# Mutating a nanobody against a NADAR family protein

The target was a NADAR family protein from a Bdellovibrionales bacterium, possibly a single domain of it, and the binder was a nanobody (VHH) of 125 residues.

Target sequence: MKFKGKRLFLVSLLCISTLVEAKGYPDHWWKVVDQKEAKWWEVLPQKAQPGEVVLSKRNELGLLSNFAATPFVLDGKRYASLEGFWQMMLYPESSNDQRINKKVQWKYTREQVAHMVAFEAKKAGDLAYNNMKILGINYVTYQGKKIIYKTSEKGDHYKLILRATLAKLEQNPKVQAVLMQTKGLRLVPDHVQPLDAPPSWKYHKIYMEIRDKDLLKQTL

Starting nanobody: QVQLQESGGGLVQAGGSLRLSCAASGRTYSLHAAGWFRKAPGKEREFVAAINLRNGGTYYADSVKGRFAFSRDNAKNTVYLQMNSLKPEDTAVYYCVASRTVDGEDGFLSENAYWGQGTQVTVSS

Modelled complex:
Amino acid sequence: MKFKGKRLFLVSLLCISTLVEAKGYPDHWWKVVDQKEAKWWEVLPQKAQPGEVVLSKRNELGLLSNFAATPFVLDGKRYASLEGFWQMMLYPESSNDQRINKKVQWKYTREQVAHMVAFEAKKAGDLAYNNMKILGINYVTYQGKKIIYKTSEKGDHYKLILRATLAKLEQNPKVQAVLMQTKGLRLVPDHVQPLDAPPSWKYHKIYMEIRDKDLLKQTL
Amino acid sequence: QVQLQESGGGLVQAGGSLRLSCAASGRTYSLHAAGWFRKAPGKEREFVAAINLRNGGTYYADSVKGRFAFSRDNAKNTVYLQMNSLKPEDTAVYYCVASRTVDGEDGFLSENAYWGQGTQVTVSS
């Protein structure tokens, strides 16, 4: 791109600034939602502070949710969503898994959860968390490895979630395009998270890191 | 560290009303949602109602919609469940729950939630 930069360098500098502002972000990303139509848990688009955008499921920004039906392959296995990928790791992985225990019942198999999206996947994860609490277990598993997942550092679990997020973006060009359209904005969840949530729970920050550090190019 | 104390349970005739209270203490500024669940003998624990403490939005299970109403007193760190037109099938132990997240009714089942000890509601025919 000999982008309008050469034109802008001399006379067009003012024009480029004006054109960029005039061609800003889609107006519907901040469309006011009637409070009567809001879900009780929802952070609405109009609540965004200056320089922010809410990752609302009411528009294409919802593709940046772990809930979205954005299938991907990671390490030779297919997942229906990031939520399914996240939650399946809470489920027993092998016949010798310590989480197979008479104190608890596992409503789903790991394979079933891997193919879930949205609320179904989240509910499966909440059921698994209850079992893990009963068993006193604080790890997930991936490819036979135990991974502590509630750490404040960007450890093995965070790195795995980052890898899965990159796979989602690489294998779903529409999602990648939406993410890149948000450049210049702080991404904000459409729900409330704890202030001290682990880095791996902060999907909006993971997306900003990928977007702003060009991490997709580094995997190519 | 959050503690929840329920009150207001008891015995009431069918068609009557009760108001449950749930007072929170400790680090209550970290709480973003509150709700009620109930457990009847021989039944699974079920969701009853929730309130978003950030925006006041409420949500009710279909079985109680129109009969139960959620409210709150932020100065007292207390939420209320007004239960009207009570039926024998409303008989249960009612649990107050509060969460550091607001992400749906199942978010109360997560590690971010705190639970009270429960209060008995008995509706006689």

Residues are numbered sequentially along each chain, without an antibody numbering scheme. All structures, and all verdicts on whether binding improved, declined or held steady, came from computation rather than experiment.

The starting design gathered around Trp40, in a target loop. Nanobody residues Ala33 (CDR1), Ala50, Asn52 and Tyr59 (CDR2), and Val102 and Phe108 (CDR3) all packed on it, and Asn52 also hydrogen-bonded to its backbone. A second target loop, from His191 to Asp196, met His32 of CDR1 and the CDR3 stretch from Arg100 to Asp103. Salt bridges joined the binder's Arg100, Asp103 and Glu111 to the target's Asp196, Lys122 and Lys150, respectively.

Each mutant was built on and compared with the reference, meaning the best design so far.

## 1. A50L/G57W

With A50L/G57W, predicted affinity fell sharply. In CDR2, Ala50 had packed on the target's Trp40 and Gly57 had only grazed it, but the mutant could not be placed reliably on the target. Enlarging both residues may have crowded Trp40, though neither mutation could be blamed individually.

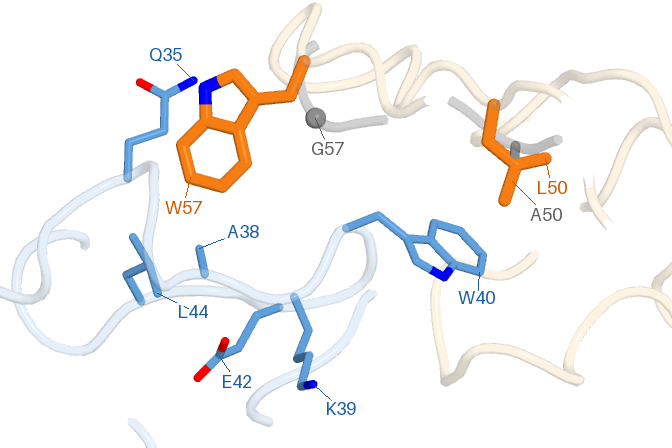
G57W and A50L near the target's Lys39, Trp40 and Glu42, with old side chains in gray, new ones in orange and target residues in blue. The close-ups each come from a single predicted structure, whose polar contacts are dashed; only those that persist from model to model count as bonds in the text.

## 2. E111A

E111A made the modelled interaction far weaker. Glu111 of CDR3 had lain against the target's Tyr129, Lys150 and Trp201, forming a salt bridge with the lysine. With alanine, no dependable binding position emerged. The glutamate probably anchored this patch through both its charge and its reach.

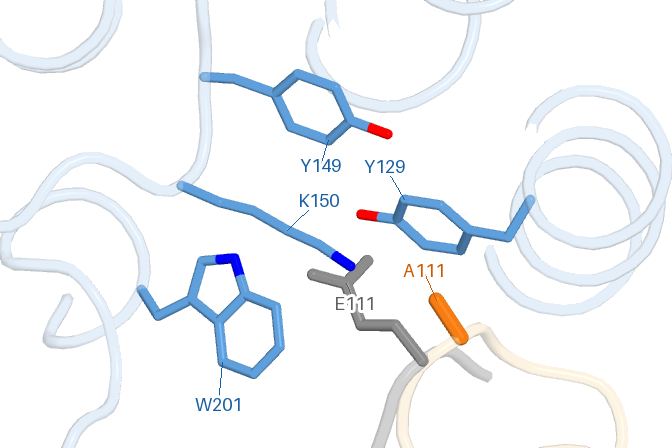
E111A with the target's Tyr129, Tyr149, Lys150 and Trp201.

## 3. A50M/V102I

Predicted affinity dropped steeply for A50M/V102I. Ala50 had touched the target's Trp40, while Val102 of CDR3 had nestled against Trp40, Trp41 and Val192, making a backbone-to-backbone hydrogen bond with the last. The mutant's placement was too uncertain to interpret. Added bulk at one or both positions was a plausible cause.

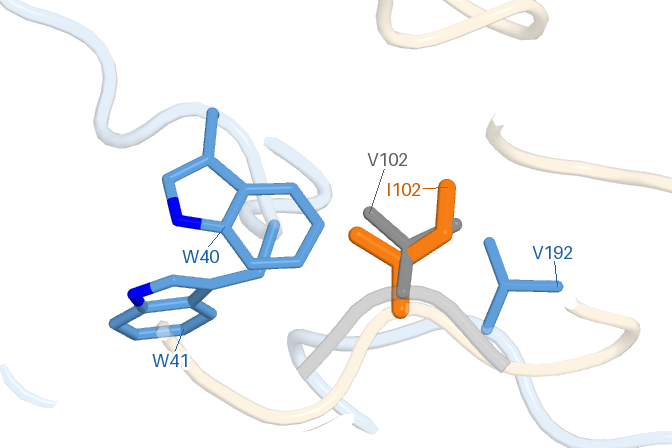
V102I with the target's Trp40, Trp41 and Val192.

## 4. F108D

The modelled interaction became much weaker with F108D. Phe108 of CDR3 had rested on the target's Trp40, and the mutant found no convincing fit. Aspartate presumably removed aromatic packing while bringing a charge, costly to strip of water, into a hydrophobic cluster.

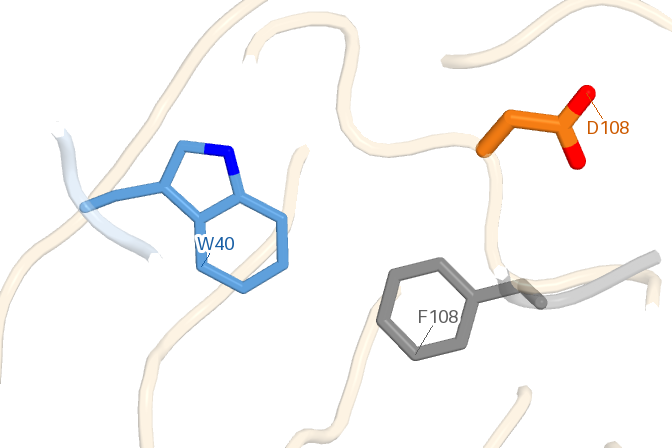
F108D beside the target's Trp40, with the mutant laid onto the earlier design's pose.

## 5. D106R

D106R lowered predicted affinity. Asp106 of CDR3 had brushed the target's helical residues Lys123 and Asp126, and the arginine brushed Lys122 and Asp126. Elsewhere, the binder's Thr101 gained a hydrogen bond to the backbone of target Val192. Such light contacts explained little, but a long, positive side chain may have been unwelcome near the lysines. The starting design remained the reference.

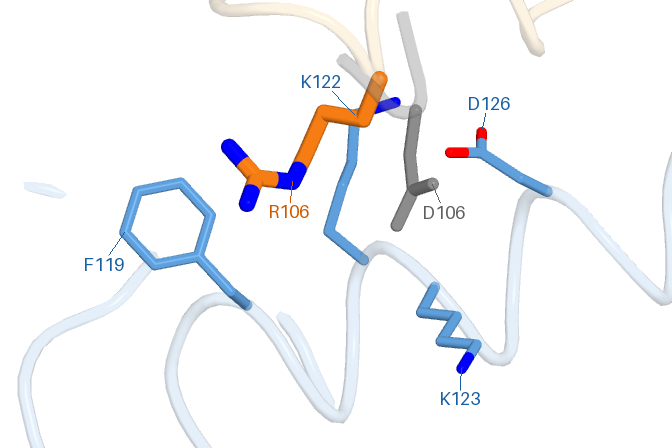
D106R with the target's Phe119, Lys122, Lys123 and Asp126.

## 6. T101A/V102A

T101A/V102A strengthened the modelled interaction and became the reference. In CDR3, Ala101 still packed on the target's Pro194. Ala102 stopped packing on Trp40 but kept Trp41, Val192 and the backbone hydrogen bond.

The binder's Glu105 gained a salt bridge with target Lys39, while packing was lost between Asn52 and target Trp40, Glu111 and target Lys150, and Asn112 and target Trp201. Smaller side chains may have let CDR3 settle more comfortably, but the two mutations' contributions could not be separated.

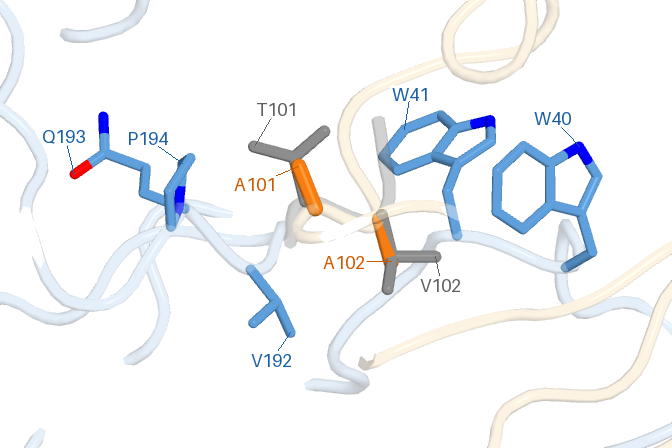
V102A and T101A with the target's Trp40, Trp41, Val192, Gln193 and Pro194.

## 7. A50L/G104S

Predicted affinity rose with A50L/G104S, and both mutations were carried forward. Leu50 packed on the target's Trp40, as alanine had, with more hydrophobic surface to offer. In CDR3, Gly104 had barely reached Trp40, Trp41 and Phe119, whereas serine packed on the helical Phe119 and Lys122.

The binder's Tyr29, Arg54 and Ala102 also gained packing on the target's Leu195, Val192 and Trp40, respectively, although the Glu105 salt bridge disappeared. Either mutation may have filled spare room. Leucine's acceptance here cast suspicion on G57W in mutant 1, albeit in a different background.

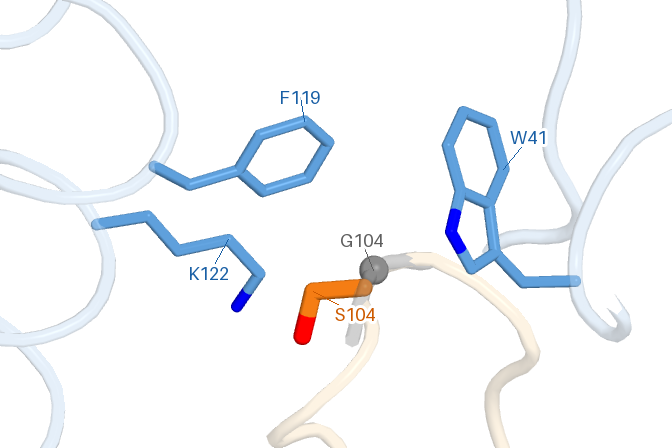
G104S with the target's Trp41, Phe119 and Lys122.

## 8. A33I/L50I

For A33I/L50I, the modelled interaction was far weaker. Ala33 of CDR1 and Leu50 had both packed on the target's Trp40, and the mutant had no trustworthy docked position. Isoleucine branches close to the backbone, which can be awkward in tight spaces, but this pair alone could not show which site objected.

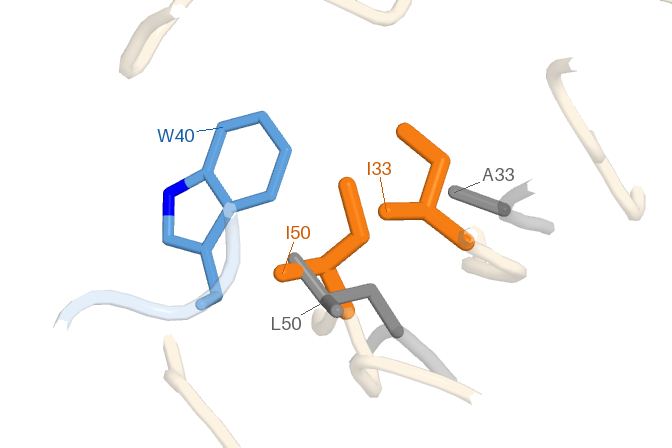
A33I and L50I beside the target's Trp40.

## 9. L50I

L50I alone left predicted affinity about the same, so the reference kept leucine. Ile50 still packed on the target's Trp40, although the binder's Arg54 lost its packing on Val192. Position 50 apparently accepted either aliphatic shape, which pointed to A33I as the main problem in mutant 8.

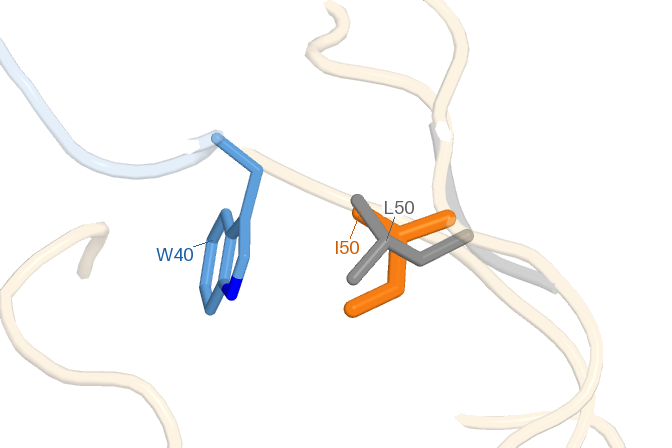
L50I beside the target's Trp40.

## 10. A33W

A33W caused a large fall in predicted affinity. Alanine's methyl group had sat against the target's Trp40, and with tryptophan there the complex could not be modelled with confidence. Together with mutant 8, this suggested that position 33 had room only for a small side chain.

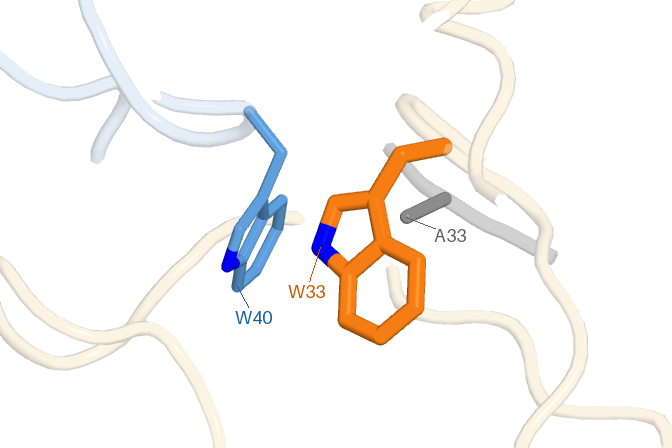
A33W beside the target's Trp40.

## 11. H32Y/L50A

The modelled interaction got weaker with H32Y/L50A. Tyr32 of CDR1 packed on the target's Val192 as histidine had, and Ala50 still touched Trp40, but the binder's Arg54 lost its packing on Val192. The larger ring at 32, the reduced hydrophobic surface at 50, or both could have been responsible.

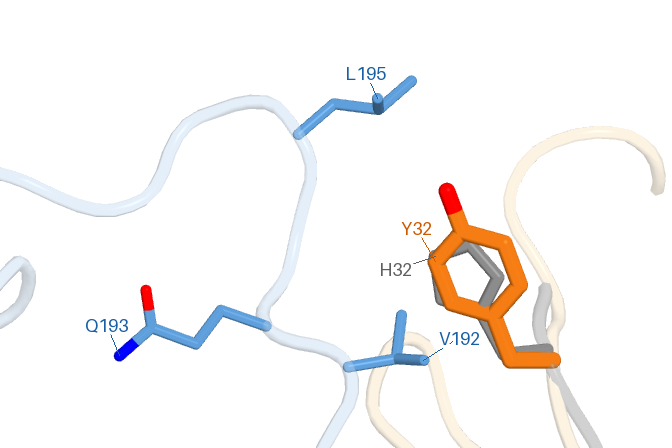
H32Y with the target's Val192, Gln193 and Leu195.

## 12. H32A

H32A raised predicted affinity, giving a new reference. Alanine preserved the packing on the target's Val192, so the contacts did not explain the gain. Perhaps a methyl group was enough, and a ring slightly crowded this target loop. That reading also fitted mutant 11.

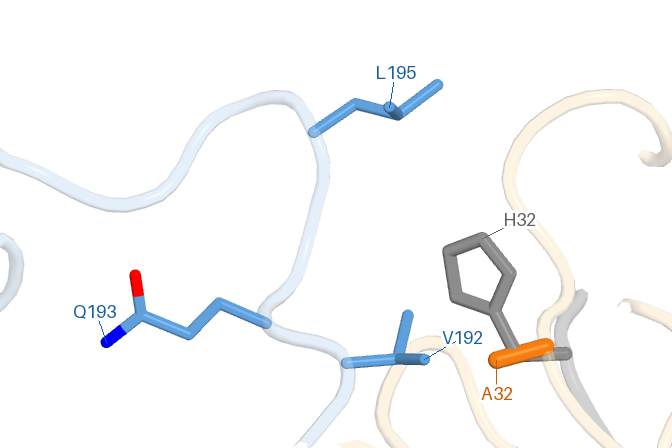
H32A with the target's Val192, Gln193 and Leu195.

## 13. R100K

Predicted affinity was essentially unchanged by R100K, and the reference retained arginine. At this CDR3 position, both residues packed on the target's Pro194 and formed a salt bridge with Asp196. A long aliphatic stem with a positive tip seemed sufficient.

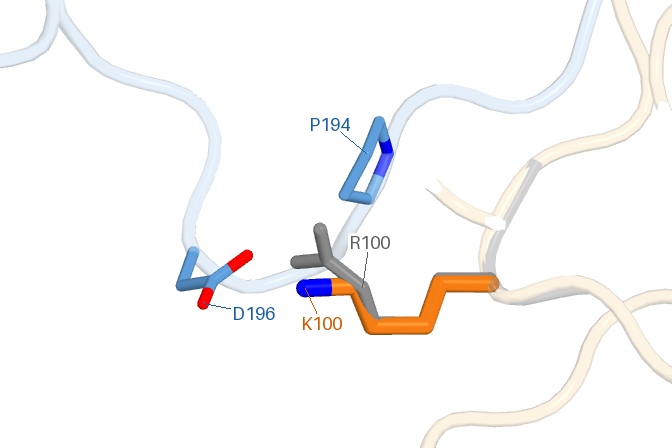
R100K with the target's Pro194 and Asp196.

## 14. N55S/N112D

N55S/N112D weakened the modelled interaction. Asn55 of CDR2 had skimmed the target's Gln35 and Glu42, whereas serine made no lasting contact. Asn112 of CDR3 had lightly touched Pro194 and Trp201, and aspartate reached only Pro194. The binder's Tyr59 gained a hydrogen bond to target Gln35. A new charge beside nonpolar residues may have been costly, but these faint contacts did not identify a cause.

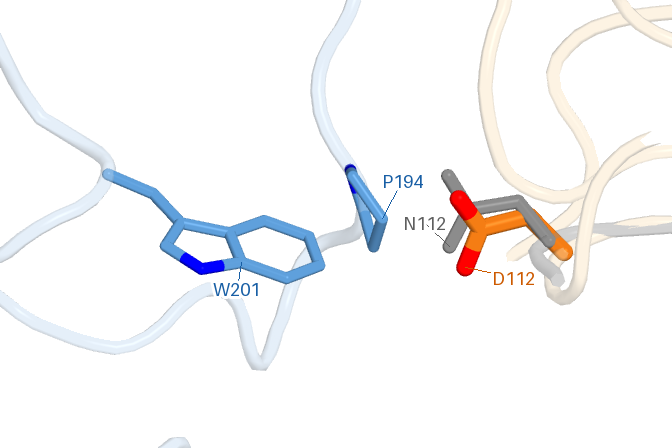
N112D with the target's Pro194 and Trp201.

## 15. D106E

With D106E, predicted affinity fell a long way. In the current reference, Asp106 formed a salt bridge with the target's Lys123. Glutamate kept that bridge and added packing on the lysine, while the backbone of binder Ser104 gained a hydrogen bond to target Trp40. These contacts did not account for the loss. Since arginine had also fared poorly, aspartate's short length may have suited the shape of CDR3.

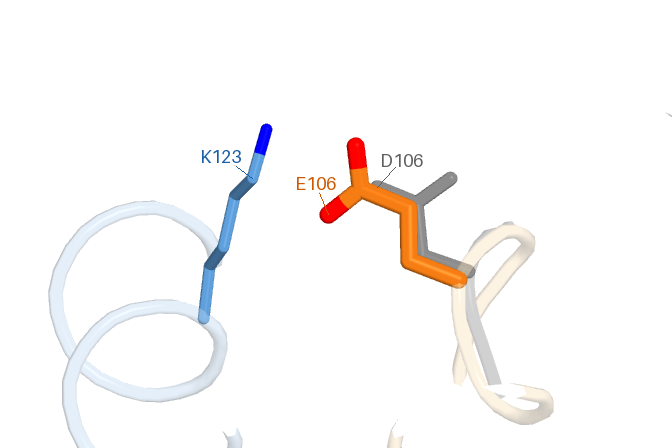
D106E beside the target's Lys123.

## 16. L50W

L50W left the modelled interaction much weaker. Trp50 still packed on the target's Trp40, and the binder's Asp103 gained packing on Lys122. However, the binder's Phe108 lost its packing on Trp40, and Glu105 lost a hydrogen bond that it made to Trp41 in the reference. The bulky ring probably displaced CDR3 from the two target tryptophans.

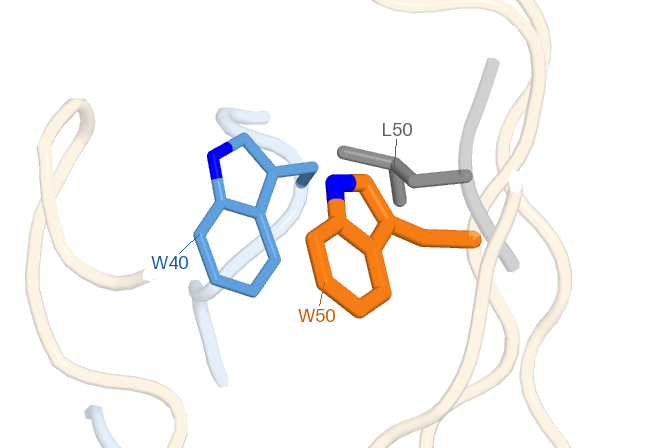
L50W beside the target's Trp40.

## The final design

The best design overall was mutant 12, carrying H32A/A50L/T101A/V102A/G104S. Its predicted affinity was far higher than that of the starting nanobody, and its interface was modelled with confidence.

Final nanobody: QVQLQESGGGLVQAGGSLRLSCAASGRTYSLAAAGWFRKAPGKEREFVALINLRNGGTYYADSVKGRFAFSRDNAKNTVYLQMNSLKPEDTAVYYCVASRAADSEDGFLSENAYWGQGTQVTVSS

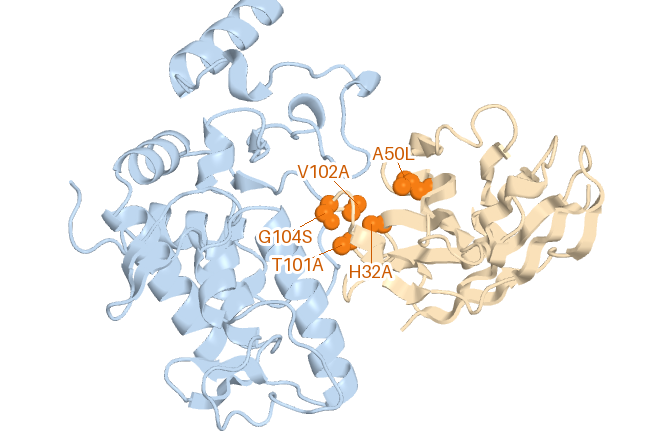
The whole final complex, with the target in pale blue, the binder in pale orange and side chains that differ from the start as orange spheres.

## What this target wants from a binder

The predictions favored a close but uncrowded hydrophobic shell around the target's Trp40. In the binder, that meant alanine at 33, leucine or isoleucine at 50 and phenylalanine at 108, supported by Tyr59 and by Asn52's hydrogen bond to the target backbone.

Along the target's Val192 and Pro194, they favored small residues: alanine at 32, and the alanine pair at 101 and 102, with the backbone hydrogen bond from 102 preserved. Serine at 104, facing the target's Phe119 and Lys122, was favored in combination with Leu50.

The preferred charges complemented the target: binder Glu111 opposite Lys150, Asp106 opposite Lys123, and arginine or lysine at 100 opposite Asp196. Asp103 also paired with target Lys122, though it was never varied.

The predictions argued against bulk at 33, tryptophan at 50, aspartate at 108, alanine at 111 and longer side chains at 106, even with the charge conserved. G57W, A50M, V102I, H32Y, N55S and N112D appeared only in unfavorable pairs, so they remained suspects rather than established liabilities.